User: The target is the DNA ADP-ribosyl transferase of Mycobacterium tuberculosis. What site does this 75-residue minibinder occupy?

Target: MITRYKPESGFVARSGGPDRKRPHDWIVWHFTHADNLPGIITAGRLLADSAVTPTTEVAYNPVKELRRHKVVAPDSRYPASMASDHVPFYIAARSPMLYVVCKGHSGYSGGAGPLVHLGVALGDIIDADLTWCASDGNAAASYTKFSRQVDTLGTFVDFDLLCQRQWHNTDDDPNRQSRRAAEILVYGHVPFELVSYVCCYNTETMTRVRTLLDPVGGVRKYVIKPGMYY

Starting binder: ESKVVKKYKAKLFQILHDIDGKELEKVLNEFAKNATKQDRRIMIKKLEKQFNDFVKPFGSDKQIKEIEEALKKFR

A model of the two together, with the target as the first chain:
Amino acid sequence: MITRYKPESGFVARSGGPDRKRPHDWIVWHFTHADNLPGIITAGRLLADSAVTPTTEVAYNPVKELRRHKVVAPDSRYPASMASDHVPFYIAARSPMLYVVCKGHSGYSGGAGPLVHLGVALGDIIDADLTWCASDGNAAASYTKFSRQVDTLGTFVDFDLLCQRQWHNTDDDPNRQSRRAAEILVYGHVPFELVSYVCCYNTETMTRVRTLLDPVGGVRKYVIKPGMYY
Amino acid sequence: ESKVVKKYKAKLFQILHDIDGKELEKVLNEFAKNATKQDRRIMIKKLEKQFNDFVKPFGSDKQIKEIEEALKKFR
Repeated sequence: MITRYKPESGFVARSGGPDRKRPHDWIVWHFTHADNLPGIITAGRLLADSAVTPTTEVAYNPVKELRRHKVVAPDSRYPASMASDHVPFYIAARSPMLYVVCKGHSGYSGGAGPLVHLGVALGDIIDADLTWCASDGNAAASYTKFSRQVDTLGTFVDFDLLCQRQWHNTDDDPNRQSRRAAEILVYGHVPFELVSYVCCYNTETMTRVRTLLDPVGGVRKYVIKPGMYY
Repeated sequence: ESKVVKKYKAKLFQILHDIDGKELEKVLNEFAKNATKQDRRIMIKKLEKQFNDFVKPFGSDKQIKEIEEALKKFR
């Protein structure tokens, strides 16, 4: 059952490995610095980039700027919005942008240790009737398309590439990294109670995260998995 | 930053993010027609940083070479 493997890309589902035909089960991942958790807890939600000033900025500024000007319009009834008006989630947790941040290219130099993956099931986003869409690649790329058609999501995104550990562009396939960076974008905010998965790099960060999140209540699965980082 | 740097910064960053060496050369030539020498120095420093941070780790060999050559001609 190859589609049931947990890929080394960090593309996973509620039932283990992802199934192309069951996008409701896919877990999508928002990474942030542990320093930002108190602000998220106080707000009770994850906020779009346009609505938040984080305690510790980890974003790669040139891409953040591009997202402020990228129109998101999967269809004519979607709210007028830019990518920066959304809470972004990577479908594969071990994303190209996580690489940039872990390697210190963003101006953040703290490495993987204090970074936290917050996971939400796509089915919970849909069932909460949130305004959302998928991108078929990095939302900031000029050629990236958007869709909110769940029934075809497994062919809209590059499912096979999302399962692969390697995503470097090749001369024969020169936009692999962008397709590997496929996202779920949620307009405005995501209620924190939808976060049902938390991944940390090590015990030190997990201890800090549990201290912050255990008083909040709710049911969350916690995992330490350095393989989800660079 | 001058108005010219601000006007072209987003477009040039987009082109580097798309890893498009041919479009990079074209738009750098357009920028150069409107830019002072100081504007050019500021812009090339920003683009070289993004080249090292984003293009080199993600680009194919061909993409990297084309962008590197476009930056060298502009430098």

Reply: The site spans target helices carrying P62, L66, Y99 and V100, and loops carrying Y60, H105, A140 to Y143 and W167 to D171. Binder helix 1 lies against L66 and the A140 loop, helix 3 meets Y60 and Y99, and the start of helix 4 reaches D171. All structures and binding effects here are computed predictions, not measurements.

User: Evaluate Q50V: better binder, worse binder, or equivalent?

Reply: Equivalent, by prediction. Binder Q50, in helix 3, only grazes target Y60 and P62. Valine rests against P62, a reasonable nonpolar pairing that brings no clear benefit. The start remains the best design so far.

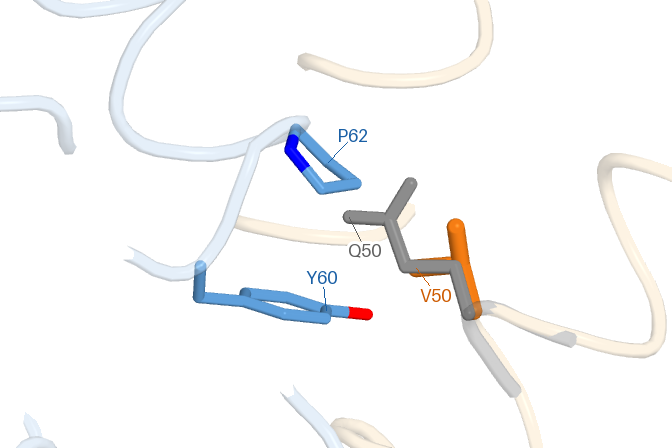
Q50V beside target Y60 and P62, with the old side chain gray, the new one orange and target residues blue. The close-ups each come from a single predicted structure, whose polar contacts are dashed; the text counts only contacts that most of the models share.

User: Is P57R a gain-of-affinity substitution?

Reply: No, predicted affinity is about unchanged. In helix 3, proline lies against target Y99, whereas arginine hydrogen-bonds to target H105 and, through its backbone, H168. Binder D53 meanwhile loses its hold on H105, so the gains and losses may cancel. Proline stays.

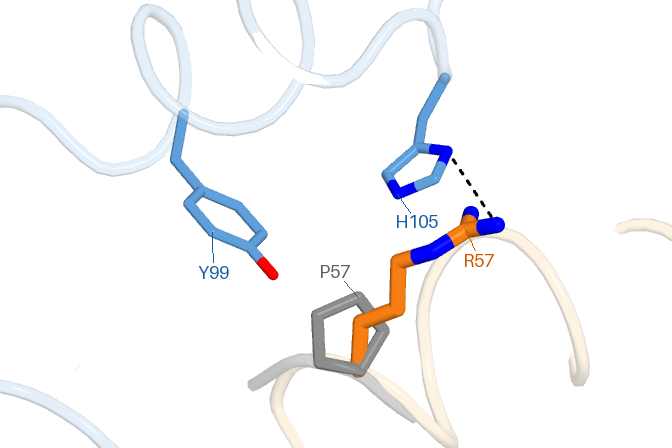
P57R with target Y99 and H105.

User: Should I expect Q14F, Q50S, D53Y and F58Y together to boost binding?

Reply: No, expect a steep decline. This design has no reliable pose, so its new contacts are unknown and it is set aside. Originally, binder Q14 hydrogen-bonds to the target's A140 backbone, and binder F58 nestles among target P96, Y99, V100, W167 and Q177. Losing that bond or burying a tyrosine hydroxyl could hurt, but no substitution can be singled out.

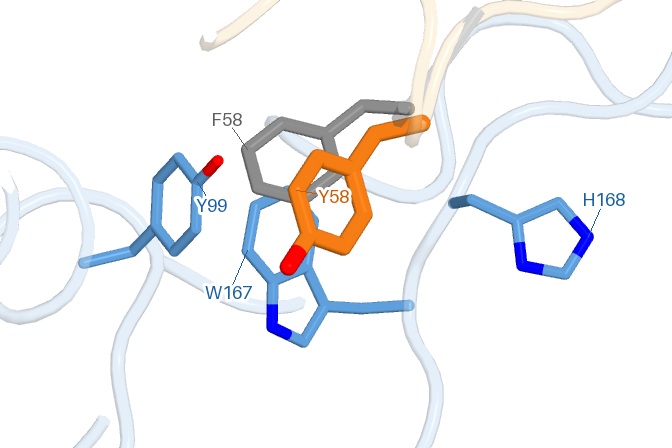
F58Y near target Y99, W167 and H168, with the old binder laid onto the new pose.

User: Good or bad for binding: D18Q, N52T, K62Y and Q63W?

Reply: Bad, with a large predicted loss and no dependable placement, so none is kept. Beforehand, binder D18 hydrogen-bonds to target S142, binder Q63 to target N169 and P174, and the binder's K62 backbone to target D171. Binder N52 merely brushes target H105. The group plausibly disrupts those polar anchors.

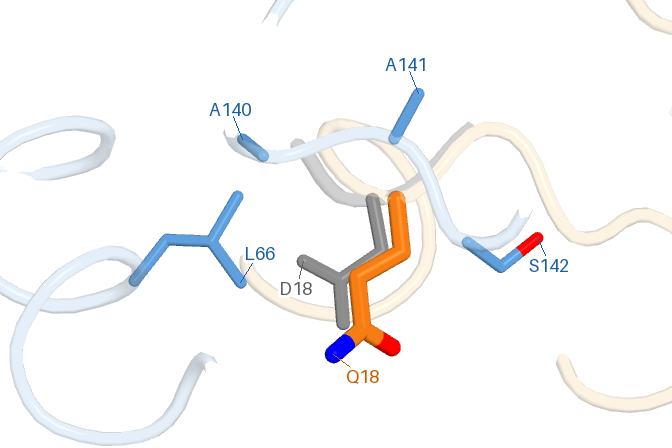
D18Q near target L66, A140, A141 and S142, with the old binder overlaid on the new pose.

User: If the binder carried H17Q, would its binding get stronger?

Reply: No, the prediction is that it would probably weaken. The helix 1 histidine fits against target V63, L66, A140 and A141 and hydrogen-bonds to N138. Glutamine retains only the L66 and A140 contacts, suggesting that a flat ring fills this space better. Histidine stays.

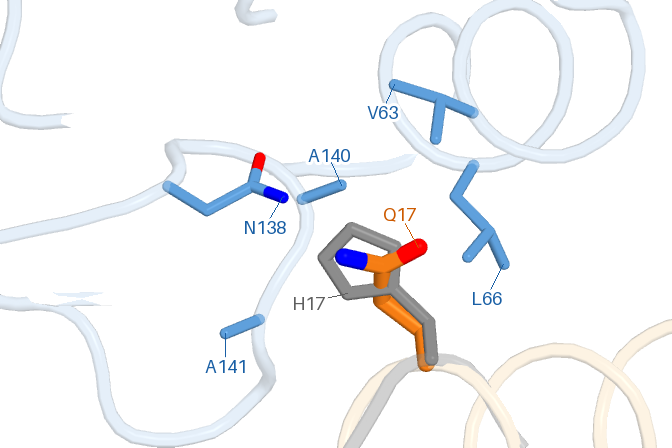
H17Q among target V63, L66, N138, A140 and A141.

User: Evaluate D53E: better, worse, or equivalent?

Reply: A slightly better binder, as modelled. Both acids lie against target Y60 and H105 from helix 3, but the hydrogen bond moves from H105 to Y60, perhaps through glutamate's longer reach. Binder F54 gains contact with target V63 and M97, and binder Q50 with target P62, while binder H17 loses its N138 bond and some packing. The D53E design becomes the best design so far.

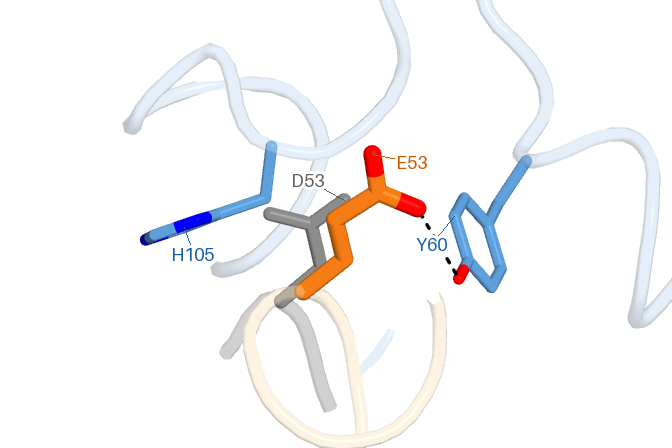
D53E with target Y60 and H105.

User: Is Q14H, added to that design, a gain-of-affinity substitution?

Reply: No, it sharply reduces predicted affinity. Histidine still touches target L66 and S142 from helix 1, but glutamine's hydrogen bond to the A140 backbone disappears, as does the packing just gained by binder Q50 and F54. The flexible amide seems to reach that backbone in a way the ring cannot. Glutamine is retained.

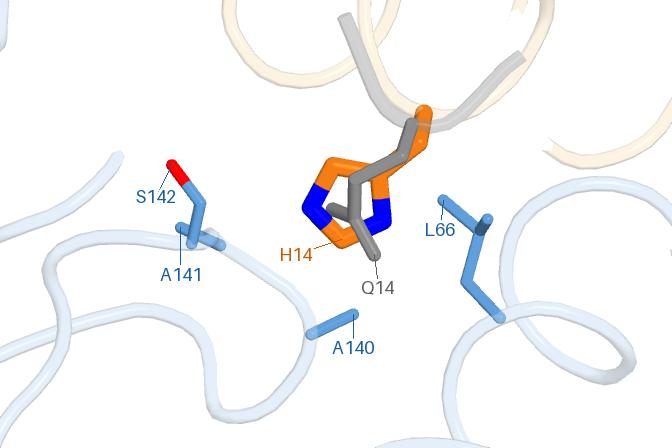
Q14H with target L66, A140, A141 and S142.

User: Should I expect a boost from D18E, S60L, K62Y and Q63L?

Reply: No, expect much weaker binding. No trustworthy pose emerges, and the group is dropped. Binder S60, in the loop before helix 4, normally hydrogen-bonds to target D171, and binder Q63 to target N169. Leucine side chains cannot do this, and lengthening binder D18 may disturb its bonds to target S142. Any of these could contribute.

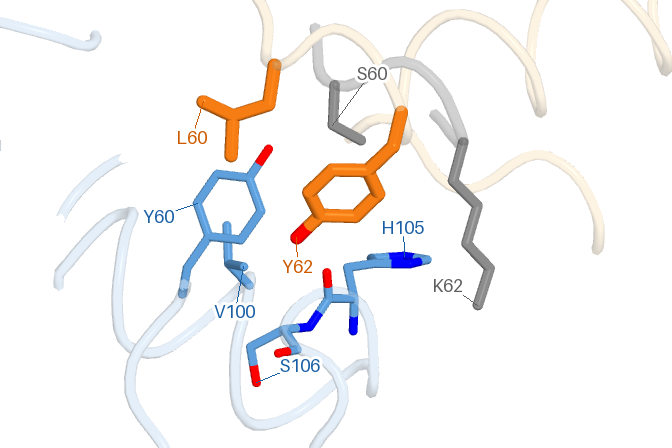
S60L and K62Y with target Y60, V100, H105 and S106, the old binder superimposed on the new pose.

User: Good or bad for binding: E25Q?

Reply: Neither, according to the prediction. This helix 2 position has no lasting target contact with either side chain, which probably explains why removing its charge matters little. E25 stays.

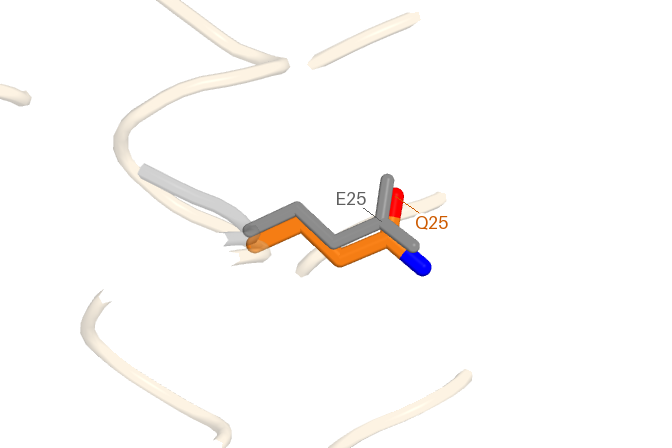
E25Q, with no target residue close enough to draw.

User: If the binder carried F13Y, I19F, I44L and K62R, would binding strengthen?

Reply: No, modelled binding would stay about the same. Binder F13 skims target L66, while tyrosine settles against P62 and L66. In a binder loop, F19 meets target Q177 more fully than isoleucine does. Binder R62 adds packing against target D171, and position 44 makes no steady contact. Binder E53 and F54 lose packing against target Y60, possibly offsetting the gains. This design is not adopted.

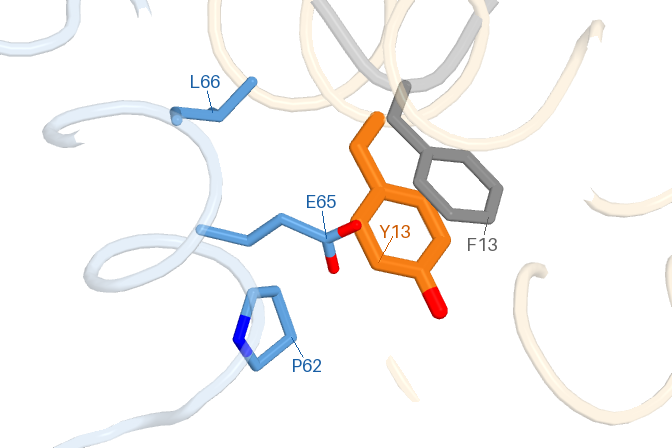
F13Y with target P62, E65 and L66.

User: Evaluate P57N: better, worse, or equivalent?

Reply: Slightly worse in predicted binding. In the best design so far, this proline's backbone hydrogen-bonds to target H168. Asparagine instead touches target Y99 and bonds to K103, while binder F54 loses target M97 and V100, and binder F58 loses Y99. Looser aromatic packing may outweigh the new bond, so proline remains.

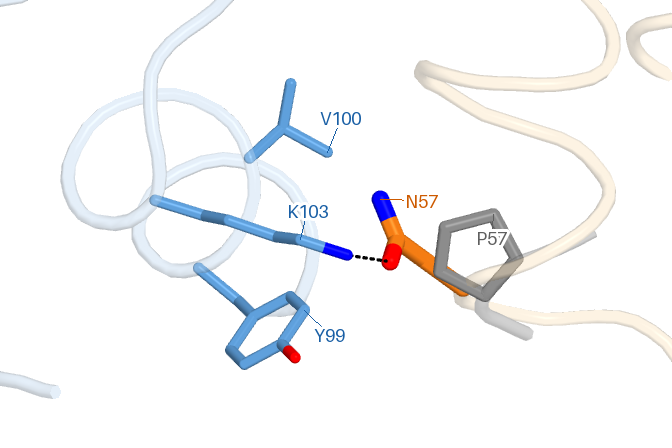
P57N with target Y99, V100 and K103.

User: Do F13Y, E23I, N34E and F54Y together give a gain in affinity?

Reply: No, computed affinity is essentially unchanged. Tyrosine at binder position 54 contacts target Y60, V63, M97 and V100, just as phenylalanine does. Binder position 13 still only brushes target L66, and positions 23 and 34, in helix 2, form no persistent contacts. The best design so far stands.

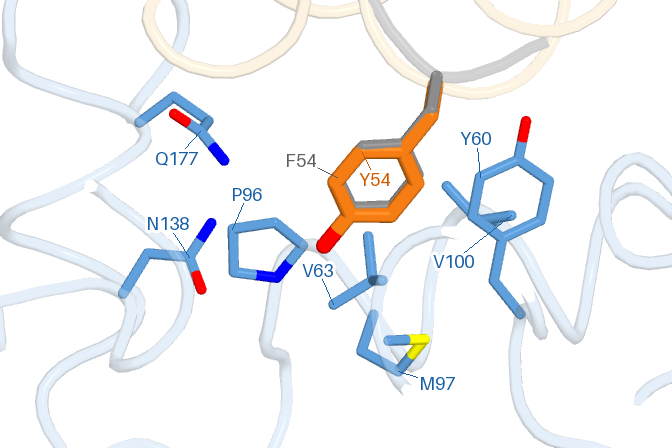
F54Y among target Y60, V63, P96, M97, V100, N138 and Q177.

User: Should I expect F13Y, N29D, Q50M and K62R to boost binding?

Reply: Yes, a boost is predicted. Where binder Q50 touches target P62, methionine spans P62 and Y60, ring surfaces suited to a flexible nonpolar chain. Binder Y13 engages target P62 and L66, and binder R62 keeps its backbone bond to target D171 while adding packing. Binder D29 makes no steady contact, and binder K9 gains a salt bridge to target E65. Q50M is not examined alone, so credit belongs to the group, which is carried forward in the new best design so far.

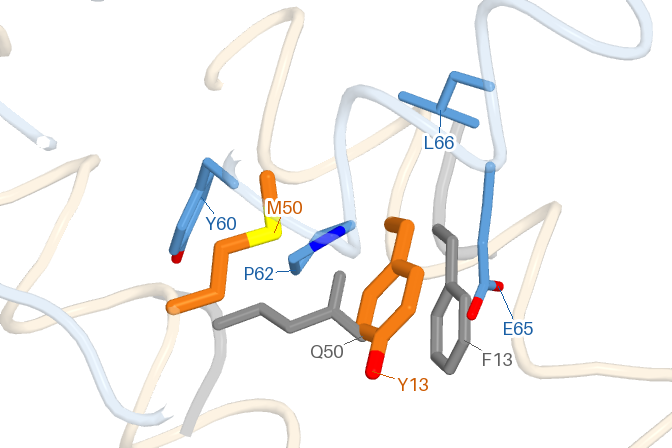
Q50M and F13Y with target Y60, P62, E65 and L66.

User: Good or bad for binding: I19F on its own?

Reply: Neither good nor bad, as computed. Isoleucine scarcely reaches target N169, whereas phenylalanine leans on target Q177. However, binder F58 loses a backbone hydrogen bond to N169, and binder Q63 its packing against target P174. It looks like an even trade, and isoleucine stays.

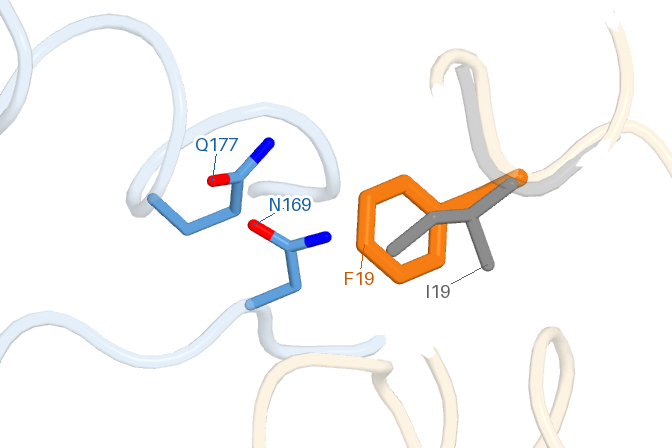
I19F with target N169 and Q177.

User: If the binder carried A10I, would its binding get stronger?

Reply: Yes, it is predicted to get slightly stronger. The helix 1 alanine hardly reaches target L66, while isoleucine lies against target E65 and H69. The larger side chain probably covers more of that target helix, although binder H17 loses contact with target V63. A10I is kept.

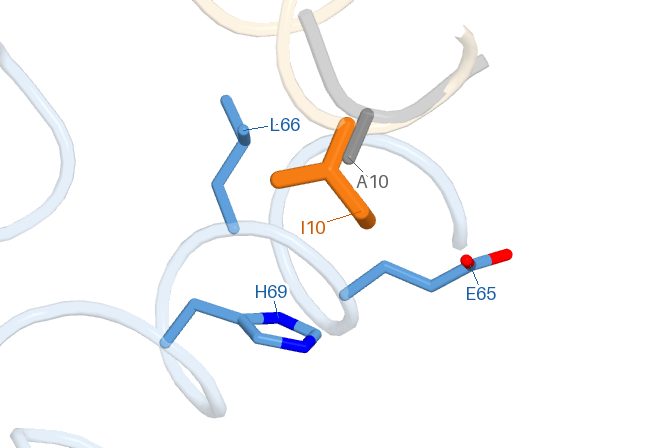
A10I with target E65, L66 and H69.

User: Which design is best overall?

Reply: The one carrying A10I, F13Y, N29D, Q50M, D53E and K62R. Its predicted binding is far better than the start's, and its interface is modelled with confidence.

Final binder: ESKVVKKYKIKLYQILHDIDGKELEKVLDEFAKNATKQDRRIMIKKLEKMFNEFVKPFGSDRQIKEIEEALKKFR

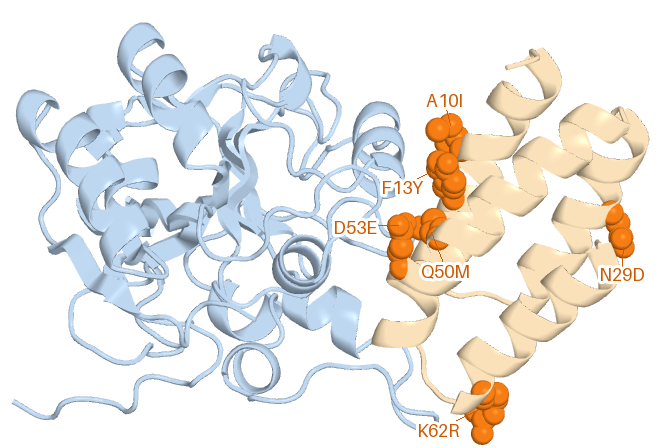
The whole final complex, with the target pale blue, the binder pale orange and side chains that differ from the start as orange spheres.

User: What does this target want from a binder?

Reply: On binder helix 1, the predictions favor glutamine at 14 to bond with the target's A140 backbone, probably histidine at 17 beside target L66, and, slightly, a larger nonpolar residue at 10. On helix 3, they slightly favor glutamate at 53 to bond with target Y60, and appear to accept phenylalanine or tyrosine at 54. Binder Y13, M50 and R62 add packing, but are favored only as part of a group.

The best design also keeps binder F58 in the largely hydrophobic patch around target Y99 and W167, and polar D18, S60 and Q63 bonded to target S142, D171 and N169 respectively. Groups that replace these fare far worse, though individual blame is uncertain. The predictions argue against histidine at binder position 14 and, mildly, asparagine at 57, and suggest caution about trading hydrogen-bonding side chains for bulky nonpolar ones along the target's loops.